# Side-chain replacements in an antibody against a bacterial methionine sulfoxide reductase

An acidic protein surface poses a difficult chemical problem: its carboxylates are well solvated, and a binder that displaces their water must offer something in return. The site considered here, on a bacterial peptide-methionine (R)-S-oxide reductase, consisted largely of loops rich in glutamate and aspartate, bordered by strands and a helical segment. The binder was an antibody Fv. All structures and binding outcomes described below were computational predictions, not measurements.

Target sequence: MNKTEKEWQKELSPEQFAICRKKGTERAFTGRYYDCKDTGTYLCSCCANELFSSETKYDSGSGWPSFWEPMEDAIKTESDNSIGMQRVEVLCKECGAHLGHVFEDGPQPTGLRYCINSVSLKLNKD

Starting antibody: VH: QVQLQESGPGLVKPSQTLSLSCTVSGGSISSSNYLWSWIRQYPGKGLEWIGYIRYSGVTNYNPSLKSRITISQHTSENQFSLKLNSVTVADTAVYYCARKRRRRFGQEEEVIWGQGTMVTVSS VL: QSVLTQPPSASGSPGQSVTISCTGTSSDAEGRVYVSWYQHHPGKAPKLIISEVSKRPSGVPDRFSGSKSGNTASLTVSGLQAEDEAEYYCSSRDMNGNEVFGGGTKLTVL

Computed backbone of the complex, before any changes:
Amino acid sequence: MNKTEKEWQKELSPEQFAICRKKGTERAFTGRYYDCKDTGTYLCSCCANELFSSETKYDSGSGWPSFWEPMEDAIKTESDNSIGMQRVEVLCKECGAHLGHVFEDGPQPTGLRYCINSVSLKLNKD
Amino acid sequence: QVQLQESGPGLVKPSQTLSLSCTVSGGSISSSNYLWSWIRQYPGKGLEWIGYIRYSGVTNYNPSLKSRITISQHTSENQFSLKLNSVTVADTAVYYCARKRRRRFGQEEEVIWGQGTMVTVSS
Amino acid sequence: QSVLTQPPSASGSPGQSVTISCTGTSSDAEGRVYVSWYQHHPGKAPKLIISEVSKRPSGVPDRFSGSKSGNTASLTVSGLQAEDEAEYYCSSRDMNGNEVFGGGTKLTVL
């Protein structure tokens, strides 16, 4: 899974590249999955790594897909101060795709909210 | 049925590299849902997780051993391997390979162990 | 570092119940929320008997049960039988896949 940004740019749509490789954010309430109720597994749109189960998805009211727990060893986190505030970036463990951010305002049992761009996800429906 | 079998030398001298292989039968190491793991048990003591490799080559190692560990996949032989550098008598243990399913909602937890192989580090 | 502490030994008579504790630290920043238990007879591979605190895998007798209160998980073996004499290990994996085992408890059936 070691690809250069140039190789990714050739494989990905312009929107995918802007969000997944260049750390963009889709507009709230515009993404494919913010109100999706289908059951299945959400994969990384870049590399197909399994990231989130629909069983951990919930409606946060934020306008982005929200999950209270990722799949095991699916993600990594990094500090992000890019917009003048301290946030924790969430990346795909396999390919480093930007997924979104995690916050501590989520529901039980974890108290966490993984706020994820729909463009970074592909649902593998049950 | 998936089965795992460890192989490698039973005796290694101090300061050398311990090398073990795990052969997988009845399944594929290329499956994306598993952690292909190494665990060891000291004589008369408990278990210690060494690390794992995923189908993609992503590894995760026990921090206390990380500087000495290399876990690799050998897809054509359906094997994965452990190398532990610069061994001492403290590395004498039974070494197990195991297949652990990544935690996923709606699926039962599963761990399949090999039979274990004794490795003695001695002059 | 994360540490799981178990008593080194436990014992009970046939037909009785024994509980084995597994205590983590509250400073575990890796977010370990799930505990598993393994049964290990000498000369054989370890066997998963409890996952996710209290779930029994298929084929594990219902006399094995698990629970957790705070940072202490418990394995209870009821109706003790001679074949239950073994070493028992708790383990936990964090969200990053790092795994820690407890030191093990040698269960003796008297």

Residues are numbered sequentially along each chain, without an antibody numbering scheme. Antibody residues are marked heavy or light. Each design was compared with the parent, the best antibody obtained up to that point.

## Heavy Ser56Thr, Arg102Asp and Gly106Ser

In the starting antibody, heavy Ser56 in CDR-H2 hydrogen-bonded to target Glu94. In CDR-H3, heavy Arg102 bonded to the backbone of target Glu50 and Glu72, while heavy Gly106 grazed target Glu55. Replacing them with threonine, aspartate and serine greatly reduced predicted binding. No reliable complex emerged, although an aspartate among so many acids would plausibly be repelled.

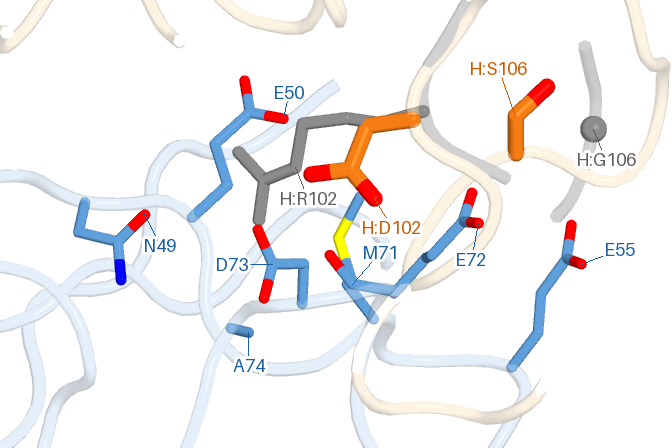
Heavy Arg102Asp and Gly106Ser, overlaid on the parent's pose near target Glu50, Glu55 and Glu72, with old side chains gray, new ones orange and target residues blue. The close-ups each come from a single predicted structure, whose polar contacts are dashed; some don't hold up in repeat predictions, and the text doesn't count them.

## Heavy Arg104Tyr and light Met95Asn

Heavy Arg104, changed to tyrosine, had formed a salt bridge with target Glu50, bonded to Thr41 and lain against Met71. Light Met95 in CDR-L3, changed to asparagine, had rested on target Glu69 and Pro70, with a backbone bond to Asp73. The pair was expected to reduce affinity. The binding geometry was uncertain, and losing either the charge or the nonpolar surface could have been responsible.

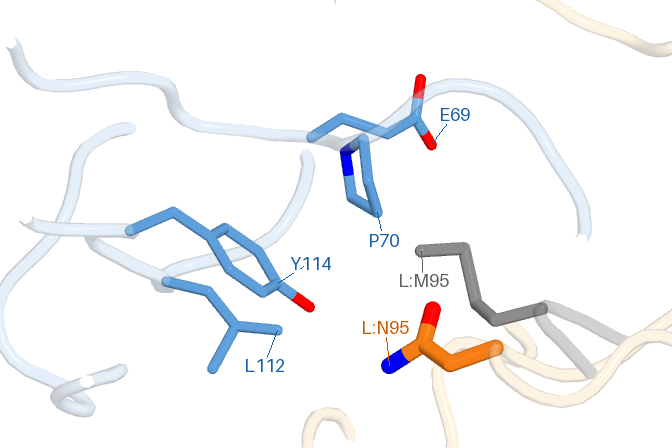
Light Met95Asn beside target Glu69 and Pro70.

## Heavy Arg54His and Arg102Trp, light Asp94His

Heavy Arg54 in CDR-H2 bridged target Asp73 and Glu94 and bonded to Asn49 and the Asp73 backbone. It became histidine, as did light Asp94, which skimmed target Glu72, and tryptophan replaced the backbone-binding heavy Arg102. Predicted binding fell sharply. The complex could not be placed with confidence; neither heavy-chain ring would be likely to reproduce arginine's charge and reach.

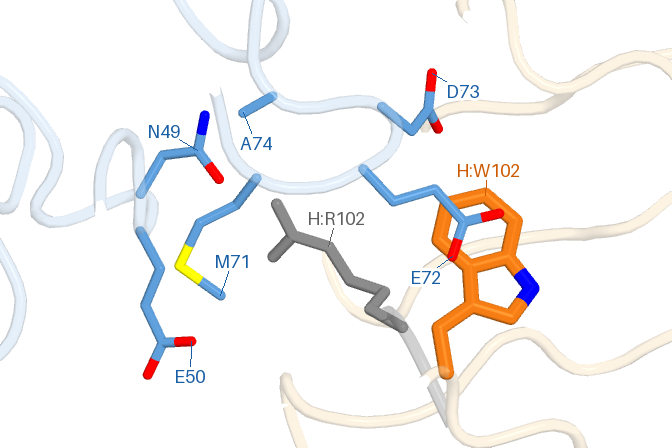
Heavy Arg102Trp, overlaid on the parent's pose near target Glu50 and Glu72.

## Heavy Arg54Tyr and Arg101Met, light Met95Thr

Here tyrosine replaced heavy Arg54 between target Asp73 and Glu94, methionine replaced heavy Arg101 at the fringe of target Glu72, and threonine replaced light Met95 over target Glu69 and Pro70. A large loss of affinity was predicted. No dependable orientation was found, perhaps because positive charge had again been withdrawn from an acidic interface.

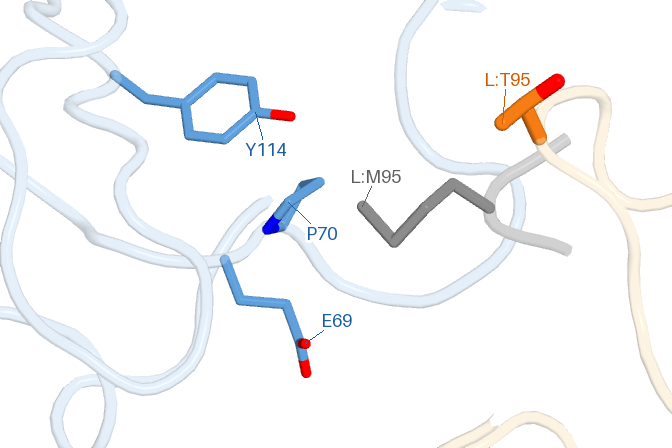
Light Met95Thr, overlaid on the parent's pose near target Glu69 and Pro70.

## Heavy Arg102Tyr and Arg104Leu

These arginines, replaced by tyrosine and leucine, both engaged target Glu50, the first through its backbone and the second through its carboxylate. Predicted binding was greatly reduced, and the arrangement of the complex was left unresolved. With the rest of the antibody untouched, at least one of these arginines appeared to do work that its neutral substitute could not.

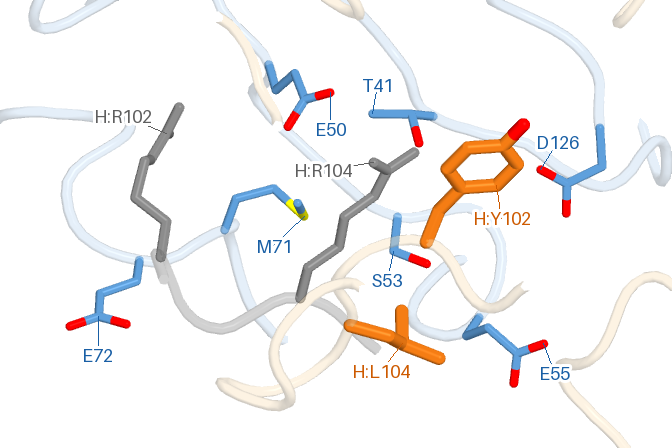
Heavy Arg102Tyr and Arg104Leu near target Glu50, Met71 and Glu72.

## Heavy Arg54Lys and light Glu99Tyr

Lysine replaced heavy Arg54, the partner of target Asn49, Asp73 and Glu94. Tyrosine replaced light Glu99, a CDR-L3 residue without a persistent contact. Predicted binding improved, and this design became the parent.

Heavy Lys54 kept the salt bridges and the backbone bond, though not the bond to target Asn49, and light Tyr99 hydrogen-bonded to target Glu72. The antibody also shifted: heavy Leu35 and Lys100 engaged target Glu72, heavy Arg103 moved its salt bridge from target Glu72 to Glu69, and heavy Arg102 released the target's Glu50 backbone. Exchanging an acid for a hydrogen-bond donor near Glu72 plausibly helped, but the two replacements were not separated.

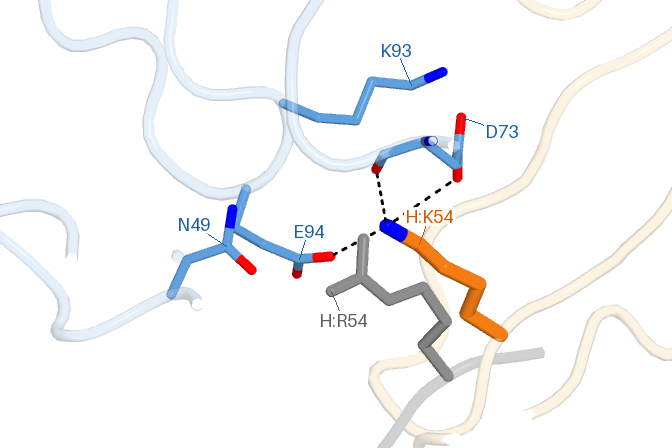
Heavy Arg54Lys beside target Asp73 and Glu94.

## Light Ala29Val and Tyr99Val

Valine was introduced at both light Ala29 in CDR-L1, which brushed target Glu104, and light Tyr99, bonded to target Glu72. This design was expected to reduce affinity. Neither valine made a lasting contact, and heavy Arg103 lost a backbone bond to target Glu72. Weaker coordination of that glutamate was the likeliest explanation.

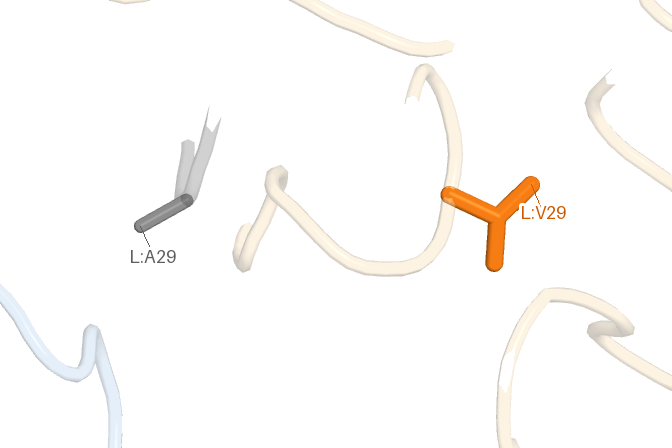
Light Ala29Val, with the parent overlaid on the new pose and no target residue near enough to draw.

## Heavy Arg102Tyr, Arg103Tyr and Arg104Ser

These consecutive arginines held the target's Glu72 backbone (heavy Arg102 and Arg103), Glu69 (heavy Arg103), and Glu50 and Met71 (heavy Arg104). With two tyrosines and a serine in their place, predicted binding was severely reduced. No trustworthy complex was obtained, suggesting that hydroxyl groups were poor substitutes for this run of charges.

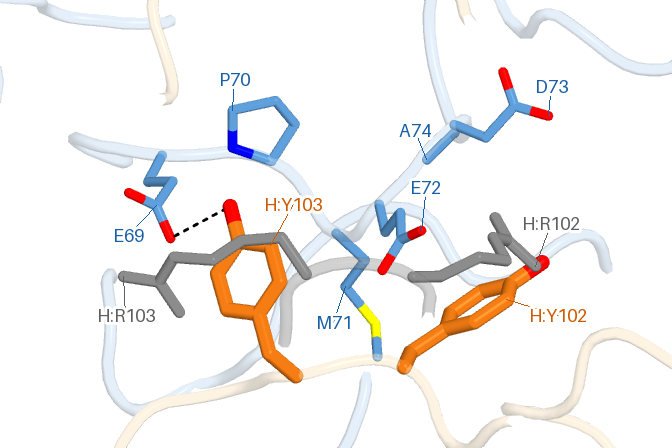
Heavy Arg102Tyr and Arg103Tyr beside the target loop from Glu69 to Ala74.

## Heavy Val58Thr, light Ala29Val and Pro57Ala

Heavy Val58 in CDR-H2, which leaned on target Lys93, became threonine. Light Ala29, marginally touching target Glu104, became valine, and light Pro57, clear of the target in CDR-L2, became alanine. The combination was expected to enhance affinity and was adopted as the parent.

Threonine, similar in shape to valine, retained the packing and added a hydrogen bond to target Glu94. Neither new light-chain residue made a steady contact, although light Val33 now met target Pro109. Either the new bond or an indirect adjustment of the light chain could have contributed.

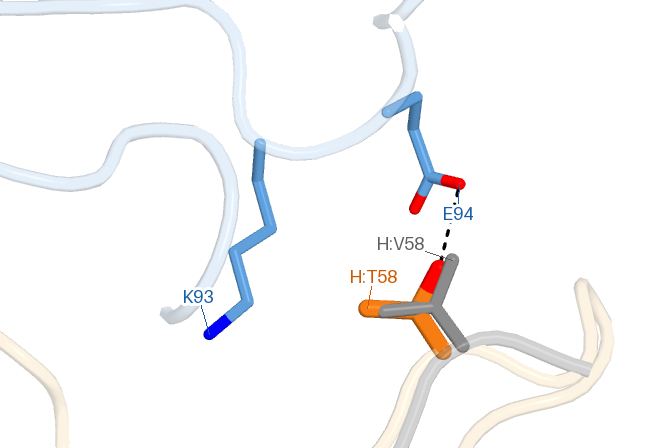
Heavy Val58Thr beside target Lys93 and Glu94.

## Heavy Gln107Val, light Met95Leu and Gly97Ser

Light Met95, which by now lay against target Val102, was changed to leucine. Heavy Gln107 and light Gly97, neither in regular contact, became valine and serine. Predicted binding improved, making this design the parent.

Light Leu95 and its neighbor Asn96 both settled against target Thr77, while light Val33 left target Pro109. Light Ser97 only skirted target Glu72 and Asp73, and heavy Val107 made no stable contact. The branched leucine may have seated CDR-L3 better on the strand carrying Thr77, though its effect was not isolated.

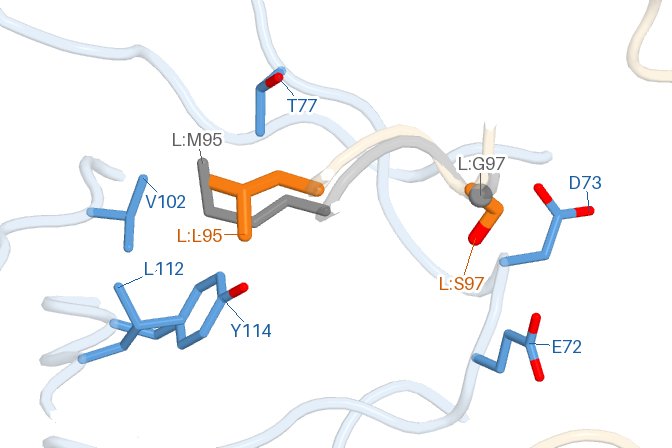
Light Met95Leu and Gly97Ser near target Glu72, Asp73, Thr77 and Val102.

## Heavy Arg104Tyr, light Arg32Tyr and Asn96Thr

Tyrosines replaced heavy Arg104, the partner of target Glu50 and Met71, and light Arg32, which had no steady partner. Threonine replaced light Asn96, which bonded to the side chain and backbone of target Thr77. The prediction was for reduced affinity. Heavy Tyr104 still covered target Met71 but could not form the salt bridge, and the shorter light Thr96 scarcely reached target Thr77. These losses apparently outweighed new contacts from light Tyr34 and Ser97.

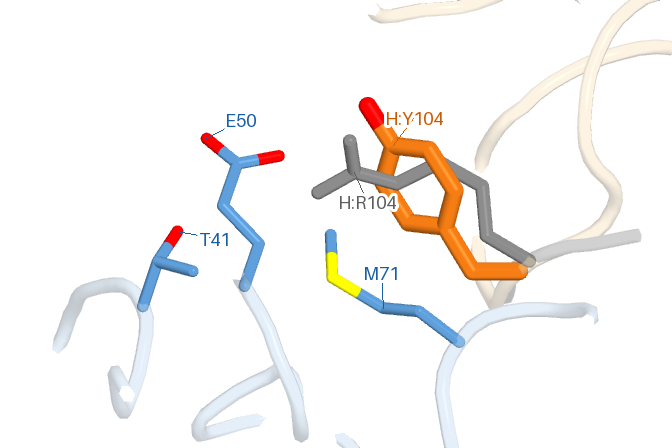
Heavy Arg104Tyr near target Thr41, Glu50 and Met71.

## Heavy Asn60Asp and Arg102Lys, light Tyr34Leu

Heavy Asn60, in slight contact with target Lys93, became aspartate. Heavy Arg102, lying on target Met71 and bonded to the Glu72 backbone, became lysine, and light Tyr34, bonded to target Glu69, became leucine. Predicted binding dropped steeply.

Heavy Asp60 formed a salt bridge with target Lys93 but approached the like-charged Asp73, and heavy Lys54 lost its backbone bond there. Light Leu34 exchanged a hydrogen bond for packing against target Pro109. Heavy Lys102 hardly touched the loop, suggesting that charge alone did not replace arginine's broad, hydrogen-bonding guanidinium group.

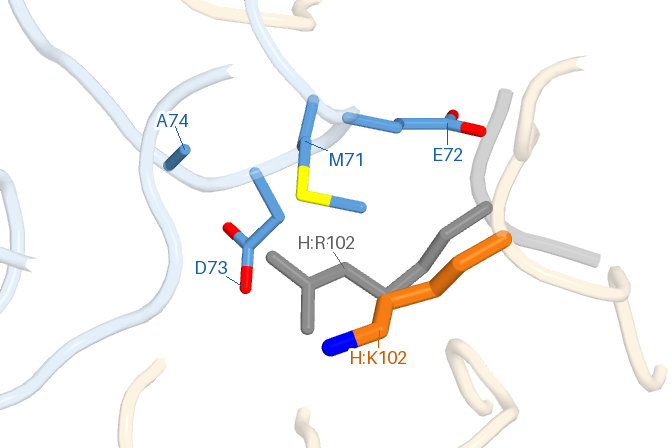
Heavy Arg102Lys beside target Met71, Glu72 and Asp73.

## Heavy Lys54Arg and light Val29Ala

Two starting residues were restored. In the parent, heavy Lys54 bridged target Asp73 and Glu94 while packing against Asp73, and light Val29 had come to rest on target Leu112. The reversions were expected to reduce affinity. Arginine kept the salt bridges but not the packing, alanine no longer reached target Leu112, and light Asn96 lost its packing on target Thr77. The cost therefore seemed to lie in fit rather than charge.

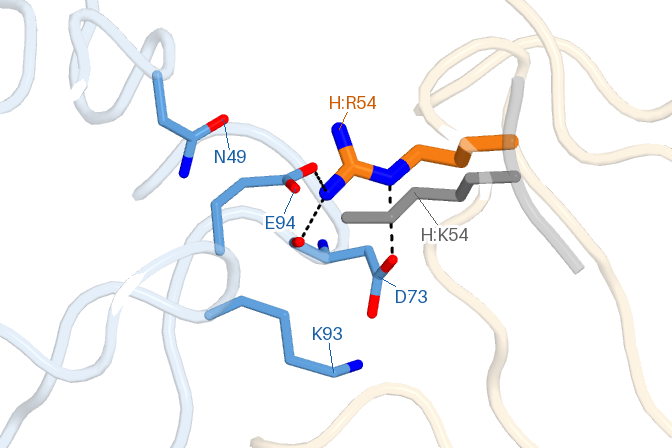
Heavy Lys54Arg beside target Asp73 and Glu94.

## Heavy Arg102Trp and Phe105His, light Tyr99Lys

Heavy Phe105, nestled against target Glu55, Thr56 and Trp68, was changed to histidine. Tryptophan replaced heavy Arg102 and lysine replaced light Tyr99, both of which had bonded to target Glu72. A large reduction in predicted binding followed. Heavy His105 bonded to target Glu55 but abandoned Thr56 and Trp68, heavy Trp102 merely grazed target Glu72, and light Lys99 found no consistent partner. Added positive charge apparently offered little compensation for lost packing and hydrogen bonds.

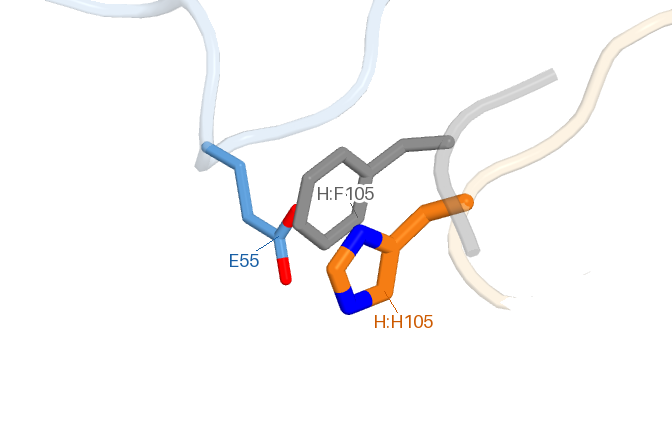
Heavy Phe105His beside target Glu55, with the parent overlaid on the new pose.

## Heavy Lys54Tyr, Thr58Val and Arg104Lys

Tyrosine replaced heavy Lys54, which bridged target Asp73 and Glu94; valine replaced heavy Thr58, which contacted target Lys93 and Glu94; and lysine replaced heavy Arg104, paired with target Glu50. Predicted binding was reduced. The tyrosine made only glancing contact, the valine packed without hydrogen bonding, and heavy Lys104 retained target Met71 but missed Glu50. The lost salt bridges probably mattered more than the contacts that heavy Arg102 gained.

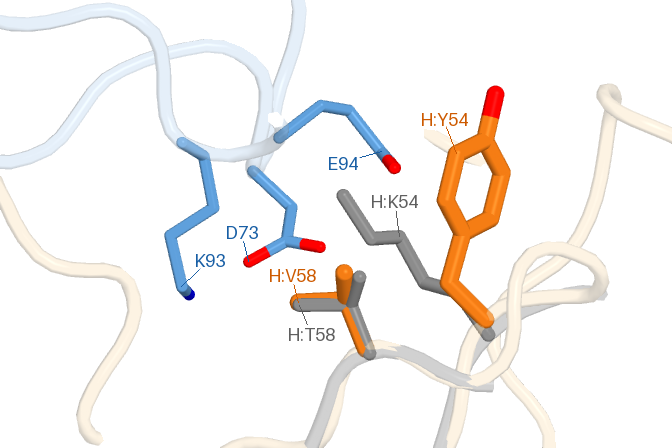
Heavy Lys54Tyr and Thr58Val near target Asp73, Lys93 and Glu94.

## Heavy Lys100Glu and Arg101Tyr

Heavy Lys100, which formed a salt bridge with target Glu72, became glutamate, and heavy Arg101, on the margin of the same residue, became tyrosine. These replacements were expected to reduce affinity greatly. Neither new residue engaged the target, and heavy Arg103 and light Tyr99 each lost a bond to target Glu72. The charge reversal plausibly disrupted the wider network around that carboxylate.

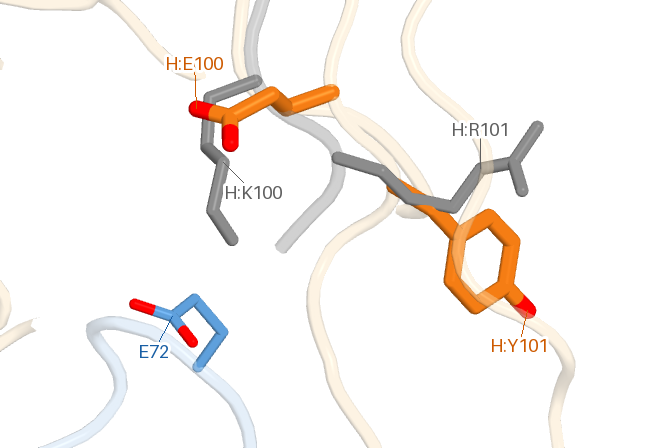
Heavy Lys100Glu and Arg101Tyr near target Glu72.

## Heavy Thr58Val and light Ser97Gly

Heavy Thr58, touching target Lys93 and bonded to Glu94, reverted to valine, while light Ser97, at the edge of target Glu72 and Asp73, reverted to glycine. Predicted binding was essentially unchanged, and the parent was retained. Valine packed against both of threonine's partners, and glycine made no lasting contact. Unless opposing effects cancelled, neither hydroxyl was important, which cautioned against crediting the earlier gains to them.

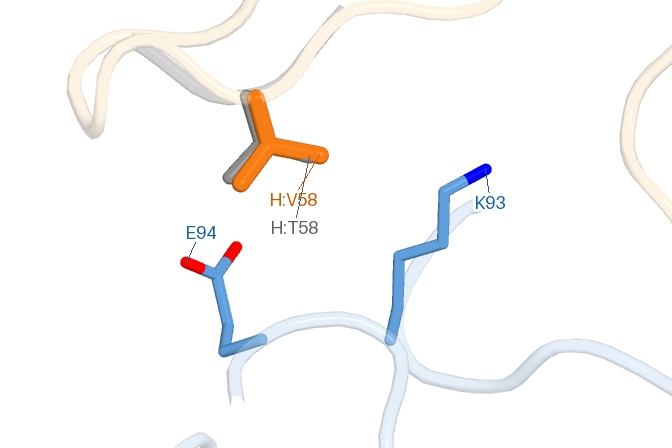
Heavy Thr58Val beside target Lys93 and Glu94.

## The resulting antibody and the requirements of the site

The best design carried heavy Arg54Lys, Val58Thr and Gln107Val with light Ala29Val, Pro57Ala, Met95Leu, Gly97Ser and Glu99Tyr. Its interface was modelled with confidence, and its predicted binding was greatly improved over the start.

Final antibody: VH: QVQLQESGPGLVKPSQTLSLSCTVSGGSISSSNYLWSWIRQYPGKGLEWIGYIKYSGTTNYNPSLKSRITISQHTSENQFSLKLNSVTVADTAVYYCARKRRRRFGVEEEVIWGQGTMVTVSS VL: QSVLTQPPSASGSPGQSVTISCTGTSSDVEGRVYVSWYQHHPGKAPKLIISEVSKRASGVPDRFSGSKSGNTASLTVSGLQAEDEAEYYCSSRDLNSNYVFGGGTKLTVL

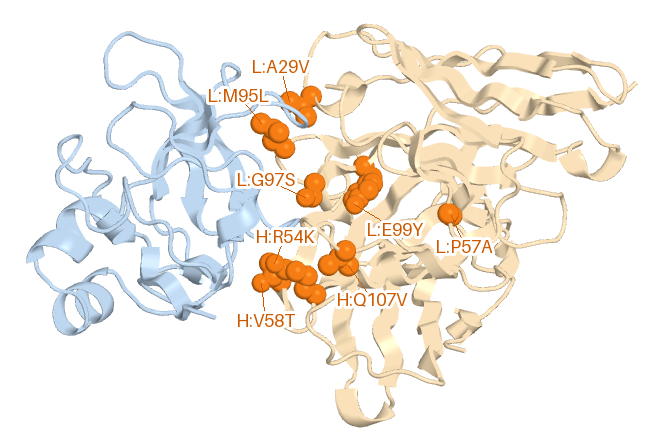
The final complex, with the target pale blue, the antibody pale orange and side chains differing from the start shown as orange spheres.

The predictions favored well-placed cations and hydrogen-bond donors around the target's loop from Glu69 to Asp73. Target Glu72 was the hub, met by heavy Lys100, Arg102 and Arg103 and light Arg93 and Tyr99. Arginine was preferred at heavy 102 and 104, the latter reaching target Glu50, whereas lysine appeared to suit heavy 54, between target Asp73 and Glu94. Tyrosines at heavy 52 and light 34 supplied bonds to target Asp73 and Glu69.

Around this center, the models favored phenylalanine at heavy 105 against target Trp68, leucine and asparagine at light 95 and 96 against target Thr77, and valine at light 29 near target Leu112. Heavy 58 accepted valine or threonine. The predictions argued against adding acids near target Glu72 and Asp73, neutralizing the contacting cations, or treating lysine and arginine as interchangeable. Because replacements were always made in groups, these preferences for individual positions remained inferences.